# Tuning a nanobody against a Clostridium tetratricopeptide repeat protein

The target was a tetratricopeptide repeat protein from Clostridium.

Target sequence: MKNALEIDSKHFRILFNMGVFNKKLGNLDLAEEYYKKSIEENPYYPYSYLNYAVMYRAKEDYKRAIEIINKGIEENEDEGFLYYNRACFYVAINELDLALEDVLKSIELNDFFEDYMKKDEELDGIRNLEKYKKMF

Starting nanobody, numbered sequentially along the chain: EVQLVESGGGLVQPGGSLRLSCAASGGTFSYNVFGWFRQAPGKEREFVAAIDSDSGSTAYADSVKGRFTISADNSKNTAYLQMNSLKPEDTAVYYCAKADIFGVVDWGQGTLVTVSS

Here is the predicted structure of the unmutated complex.
């Protein structure tokens, strides 16, 4: 019952969007509190983790952004866009092998990402890897 | 592309009421979260109220709780803000916003509310 209540609550979306709105207004501490509340109410809503992590990416705090995405992946292992976004964070900190692994995982989960990543300048750093060149 | 058009602003006495409307068009409406914001002269835009019209869940700024009510009609793709017990400090341009699932926010053009005796 307790876990079902946490999963079934639709008010997690209003909490998530309070995070979005407060981020847009520049109230970053409050945005973080709302994202955390949304995650507490529904840990299986991957958009909460994405938007939370992007808030720290904007500060160029990629370590924190990766920590948040890691939590999102733990609870949403089959959501390809979480791996795709972590790959972008890994490129930003020059962890290129880890970035390629995450791109490949995202494509495995949703083949949309193959064509998308080929055009995405954020991922340019992986294109000189030998494994990338052999596969693409 | 989502377009938002606000209406219902105007001049009202303190203690009076107004009802704002925000009609959405264009884009897809499978994710129905609306917000109302306001910007007073010389101030930054601030949050007023939000509704997830698919679930009915709402949120309000403390300054308007008990006086303002947000609602929505999904059949018309329209959100409303009922403003009661209006005070001079409620004077602002009121903006409608609509969020998508990725956290992208579209804004309306605004409607002016003036509360003055």
């Amino acid at each position: 019952m307790k876990n079902a209540l946490e999963i079934d609550s639709k008010h997690f979306r209003i909490l998530f969007n309070m995070g979005v709105f407060n981020k847009k207004l520049g109230n970053l501490d409050l945005a973080e509190e709302y994202y955390k509340k949304s995650i507490e109410e529904n840990p299986y809503y991957p958009y909460s983790y994405l938007n939370y992590a992007v808030m720290y990416r904007a500060k160029e705090d990629y370590k924190r952004a990766i920590e948040i995405i890691n939590k999102g992946i733990e609870e949403n292992e089959d959501e390809g866009f979480l791996y795709y976004n972590r790959a972008c964070f890994y490129v930003a900190i020059n962890e290129l092998d880890l970035a390629l692994e995450d791109v490949l995982k995202s494509i495995e989960l949703n083949d949309f990402f193959e064509d998308y990543m080929k055009k995405d300048e954020e991922l340019d750093g992986i294109r000189n890897l030998e494994k990338y060149k052999k596969m693409f | 592309e989502v377009q938002l058009v606000e209406s219902g602003g105007g001049l009202v006495q303190p203690g009076g009421s107004l009802r704002l409307s925000c009609a959405a068009s264009g884009g897809t409406f499978s994710y129905n979260v609306f917000g109302w914001f306001r910007q007073a002269p010389g101030k930054e835009r601030e949050f007023v109220a939000a509704i997830d019209s698919d679930s009915g869940s709402t949120a309000y700024a403390d300054s308007v709780k008990g006086r303002f009510t947000i609602s929505a009609d999904n059949s018309k793709n329209t959100a409303y803000l009922q403003m009661n017990s209006l005070k001079p400090e409620d004077t602002a341009v009121y903006y409608c916003a609509k969020a998508d699932i990725f956290g992208v926010v579209d804004w309306g053009q605004g409607t002016l509310v003036t509360v003055s005796s």

All structures and binding effects described here were computed rather than measured.

## 1. Tyr31 to His

Changing the nanobody's Tyr31 to His, in CDR1, left predicted binding about the same. Tyrosine had rested against target Arg13 and Asn17, hydrogen bonding to the latter. Histidine kept Arg13 but bonded to target Tyr45 instead. The nanobody shifted, trading several other contacts, and the starting design remained the running best.

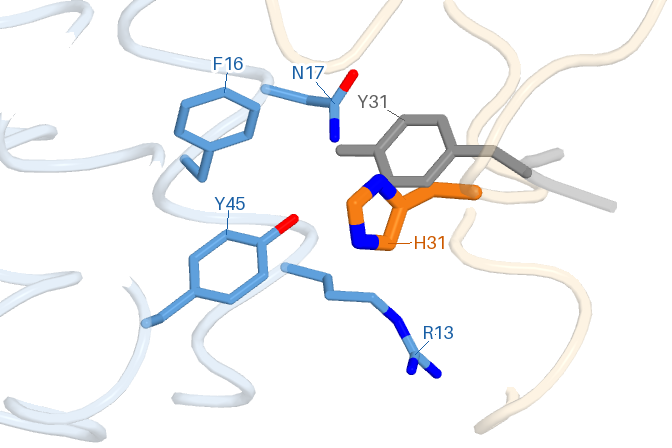
Tyr31 to His, with the old side chain in gray, the new one in orange, and target Arg13, Phe16, Asn17 and Tyr45 in blue. Only one of the repeated predictions is pictured each time, with dashes for its possible hydrogen bonds; a bond that most other predictions lack is treated as absent in the text.

## 2. Ile101 to Phe

With Ile101 to Phe in CDR3, predicted binding was essentially unchanged. Both side chains lay against target Tyr47. The loop gained backbone hydrogen bonds to target Asn51, and its Phe102 reached target Leu50, while binder Ala50 lost target Phe21. The mutation was not kept.

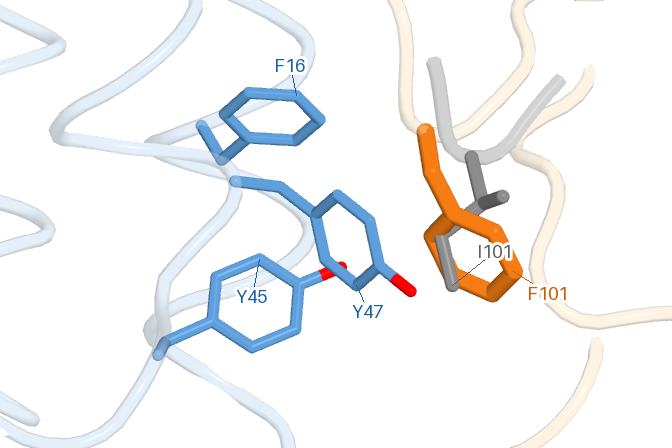
Ile101 to Phe near target Phe16, Tyr45 and Tyr47.

## 3. Ile101 to Pro

Ile101 to Pro was predicted to stabilize the complex and became the running best. Proline held on to target Tyr47 and gained a backbone hydrogen bond to target Asn51, while binder Phe102 reached target Leu50. The phenylalanine variant had made those gains too, so the advantage may have come from proline's ring restricting CDR3 to a suitable shape.

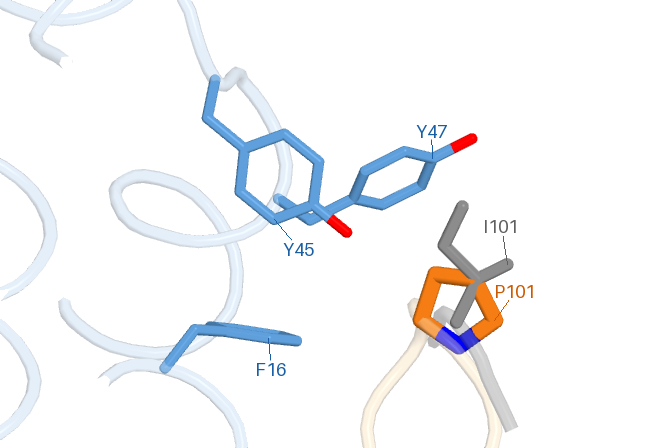
Ile101 to Pro near target Phe16, Tyr45 and Tyr47.

## 4. Ala59 to Val

In CDR2, Ala59 to Val made no clear difference to the prediction. Alanine touched target Met18, and the larger valine reached Ile14 as well. The extra hydrophobic contact apparently counted for little, and alanine stayed.

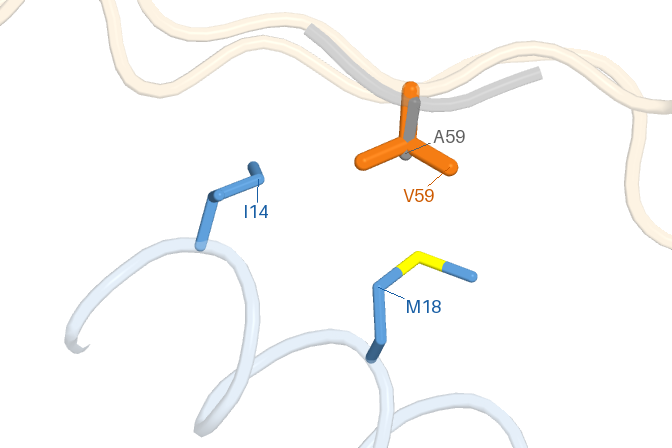
Ala59 to Val beside target Ile14 and Met18.

## 5. Asp52 to Tyr

The CDR2 mutation Asp52 to Tyr gave a far poorer predicted binder and was dropped. Aspartate had formed a salt bridge with target Arg13. Tyrosine pressed against target Arg13 and Ile14 and hydrogen bonded to their backbone, but a bulky neutral ring was probably a poor substitute for a negative charge beside arginine.

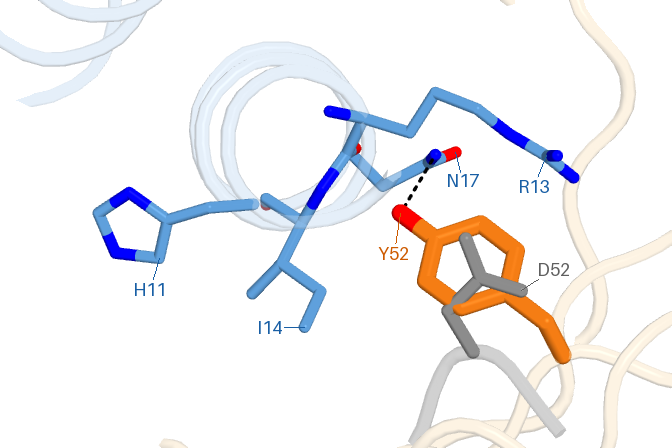
Asp52 to Tyr among target His11, Arg13, Ile14 and Asn17.

## 6. Tyr31 to His and Gly103 to Leu

Combining Tyr31 to His with Gly103 to Leu, in CDR3, sharply reduced predicted binding. His31 again exchanged target Asn17 for Tyr45. Gly103 had only grazed target Val20, Lys24 and Asn51, and leucine found no lasting partner. Nearby, binder Pro101 lost its hydrogen bond to Asn51, and binder Val105 lost target Phe21 and Lys24.

Since His31 alone had been neutral in the starting design, leucine disturbing CDR3 seemed the likelier cause, though it was not tested alone. Neither mutation was kept.

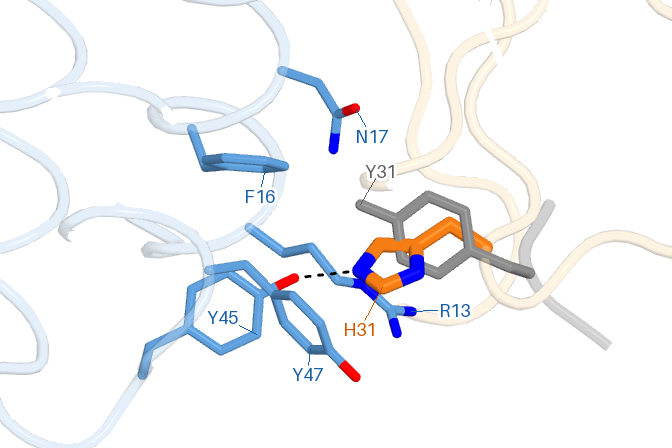
Tyr31 to His with target Arg13, Asn17, Tyr45 and Tyr47.

## 7. Phe34 to Arg and Phe102 to Tyr

A variant carrying Phe34 to Arg in CDR1 and Phe102 to Tyr in CDR3 came out about level in the prediction. Phe34 had merely brushed target Phe21, and arginine made no consistent contact. Tyr102 retained target Tyr47 and Leu50 but gave up Phe81, suggesting that either aromatic ring could serve this patch. The running best stood.

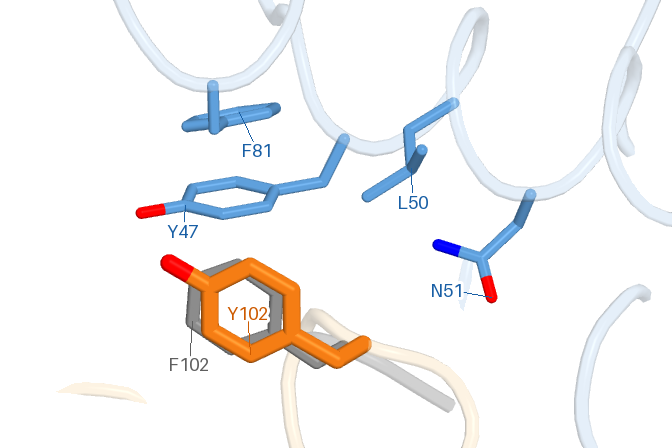
Phe102 to Tyr beside target Tyr47, Leu50, Asn51 and Phe81.

## 8. Val33 to Ala and Ser57 to Tyr

Predicted binding improved with Val33 to Ala in CDR1 and Ser57 to Tyr in CDR2, and both joined the running best. The smaller Ala33 kept target Asn17 but let go of Phe21. Tyr57 covered target His11 and Ile14, as serine had, and extended to Asp8. Binder Asp52 and Trp107 also gained packing against target Arg13 and Lys24, respectively. The broad ring may have helped, but the two mutations' effects could not be separated.

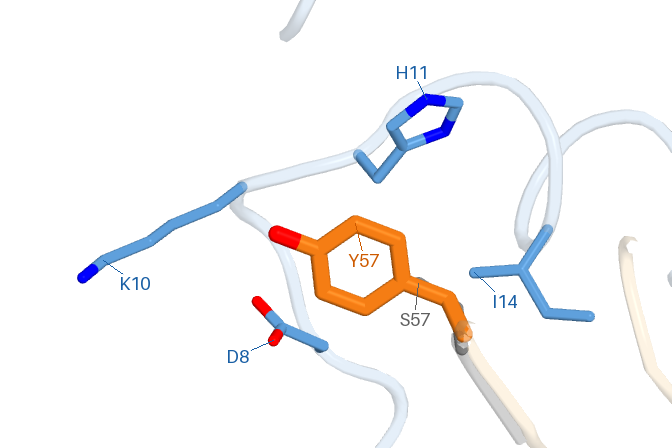
Ser57 to Tyr near target Asp8, Lys10, His11 and Ile14.

## 9. Gly35 to Met and Gly103 to Leu

Together, Gly35 to Met in CDR1 and Gly103 to Leu were predicted to destabilize the complex greatly, and both were discarded. Where glycine had skimmed target Phe21, methionine lay against Asn17, Met18 and Phe21. Binder Gly103 by now had a backbone hydrogen bond to target Asn51, which leucine lost. The nanobody also moved on the target. Crowding at either former glycine could have been responsible.

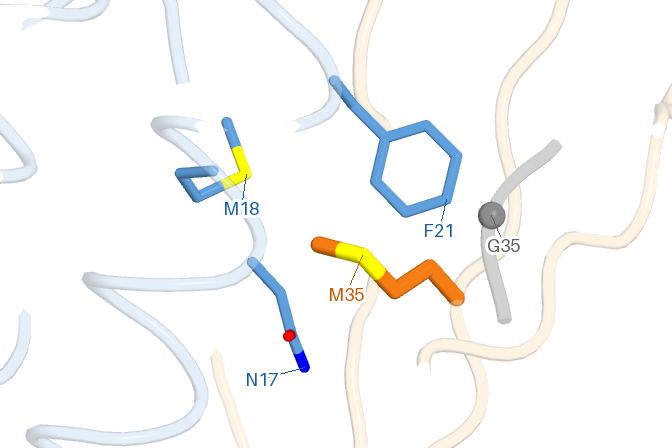
Gly35 to Met with target Asn17, Met18 and Phe21.

## 10. Asp54 to Trp and Ser55 to Asp

The CDR2 pair Asp54 to Trp and Ser55 to Asp came out ahead in the prediction and was carried forward. Position 54 gave up its salt bridge with target Arg13, and tryptophan leaned on that arginine instead. Asp55 took over the salt bridge and hydrogen bonded to target His11, which serine had scarcely reached.

The nanobody shifted, bringing its framework Phe47 onto target Glu6 and Ile7, while losses included the hydrogen bond from its Tyr31 to target Asn17. The pair plausibly worked by preserving the charge pairing while adding an aromatic surface.

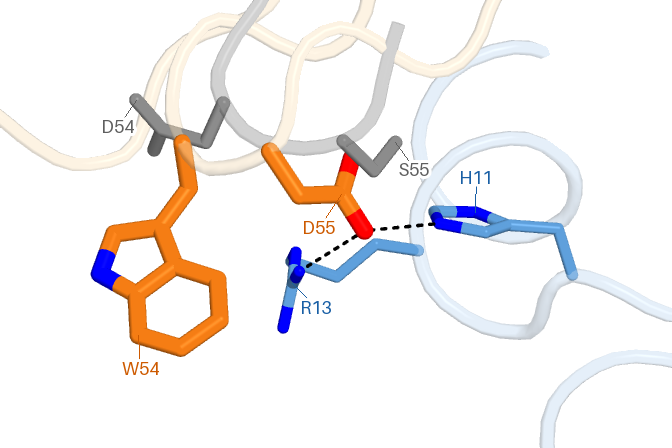
Asp54 to Trp and Ser55 to Asp beside target His11 and Arg13.

## 11. Asp52 to His and Asp55 to Gln

Asp52 to His with Asp55 to Gln fell far behind in the prediction and was not kept. Both salt bridges to target Arg13 disappeared, along with the hydrogen bond to target His11. His52 still touched the arginine, but Gln55 hardly did, and binder Trp54 lost its hold. Removing both negative charges was the likely cause.

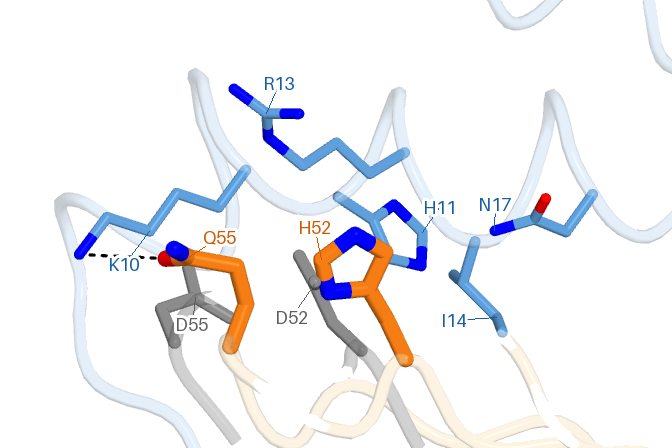
Asp52 to His and Asp55 to Gln near target His11, Arg13 and Ile14.

## 12. Ser53 to Ala

Predicted binding was effectively unchanged by Ser53 to Ala. Despite sitting between two CDR2 residues that engaged target Arg13, neither side chain made a lasting contact with the target. Serine stayed.

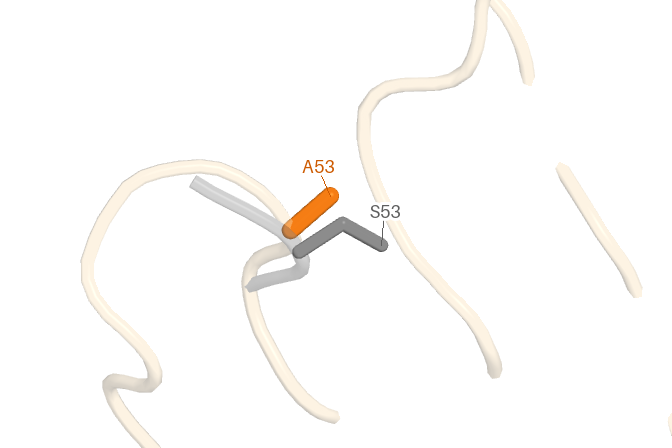
Ser53 to Ala, with no target residue close enough to be drawn.

## 13. Gly103 to Phe

Gly103 to Phe produced a poorer predicted binder and was set aside. The backbone hydrogen bond to target Asn51 vanished, and the ring found no stable contact in return. Consistent with both leucine variants, this suggested that CDR3 needed glycine's small size or backbone freedom here.

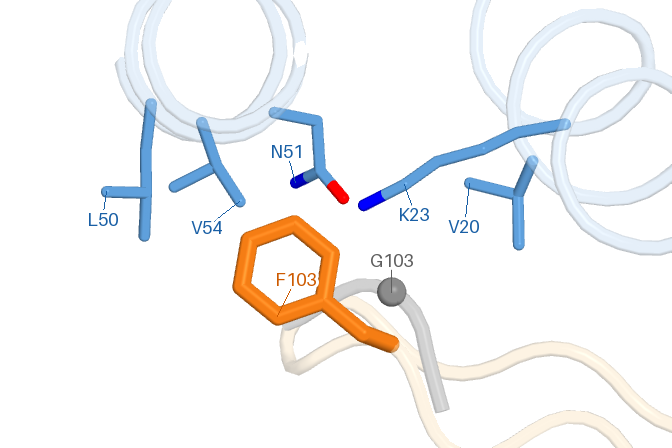
Gly103 to Phe near target Val20, Lys23, Leu50, Asn51 and Val54.

## 14. Ile51 to Val and Ala97 to Pro

Pairing Ile51 to Val in CDR2 with Ala97 to Pro at the base of CDR3 greatly reduced predicted binding, so neither was retained. The contacts did not explain this: position 51 lost only a glancing touch with target Ile14, and position 97 still met target Phe21. Proline may have strained the backbone, but it was not tested alone.

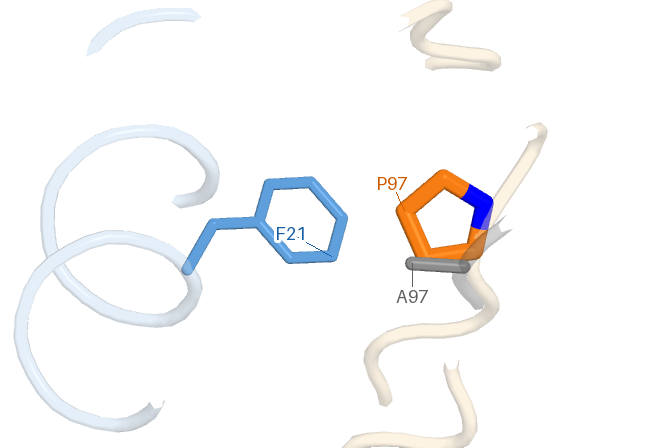
Ala97 to Pro beside target Phe21.

## 15. Asp55 to Asn

Asp55 to Asn was predicted to destabilize the complex, and aspartate stayed. Asparagine, similar in shape but neutral, kept the hydrogen bond to target His11 and lost the salt bridge to target Arg13. Although some packing changed elsewhere, this pointed to the charge itself as important.

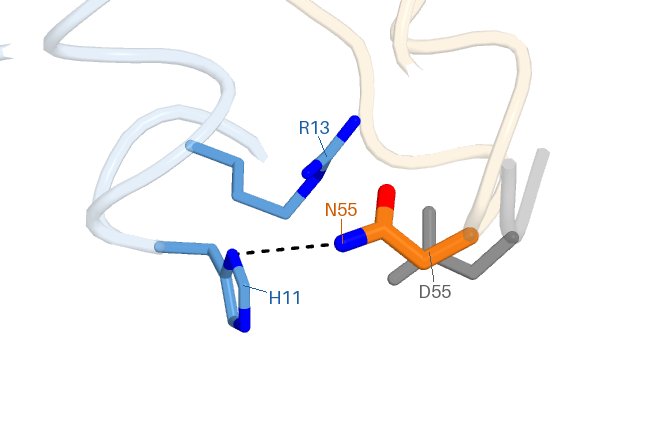
Asp55 to Asn beside target His11 and Arg13.

## The overall best design

Variant 10 was the overall best and a far better predicted binder than the start, with a confidently modelled interface. It carried Val33 to Ala, Asp54 to Trp, Ser55 to Asp, Ser57 to Tyr and Ile101 to Pro.

Final sequence: EVQLVESGGGLVQPGGSLRLSCAASGGTFSYNAFGWFRQAPGKEREFVAAIDSWDGYTAYADSVKGRFTISADNSKNTAYLQMNSLKPEDTAVYYCAKADPFGVVDWGQGTLVTVSS

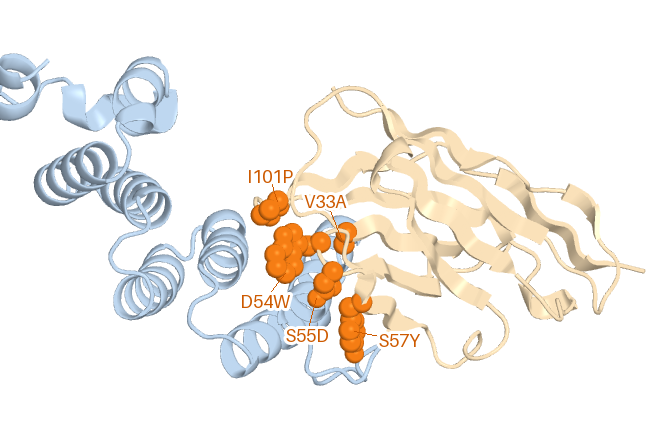
The final complex, with the target in pale blue, the nanobody in pale orange and the side chains that differ from the start as orange spheres.

## What this target wants from a binder

The predictions favored negative charge around target Arg13, supplied by binder Asp52 and Asp55. They also favored designs with aromatic rings nearby, Trp54 against that arginine and Tyr57 over target His11 and Ile14, though each ring arrived with a second mutation.

In CDR3, the preferred arrangement was proline at 101 against target Tyr47, an aromatic ring at 102 over target Tyr47 and Leu50, and glycine at 103, with backbone hydrogen bonds to target Asn51. Binder Phe37, Val105 and Trp107 supplied hydrophobic cover for the patch formed by target Val20, Phe21, Lys24 and Leu25, but were never varied.

The predictions argued against neutralizing binder positions 52 or 55 and against bulk at 103. Met35 and Pro97 also deserved caution, though both appeared only in paired mutations. Extra contact alone was no guarantee of better predicted binding, especially when it cost the charge pairing with target Arg13.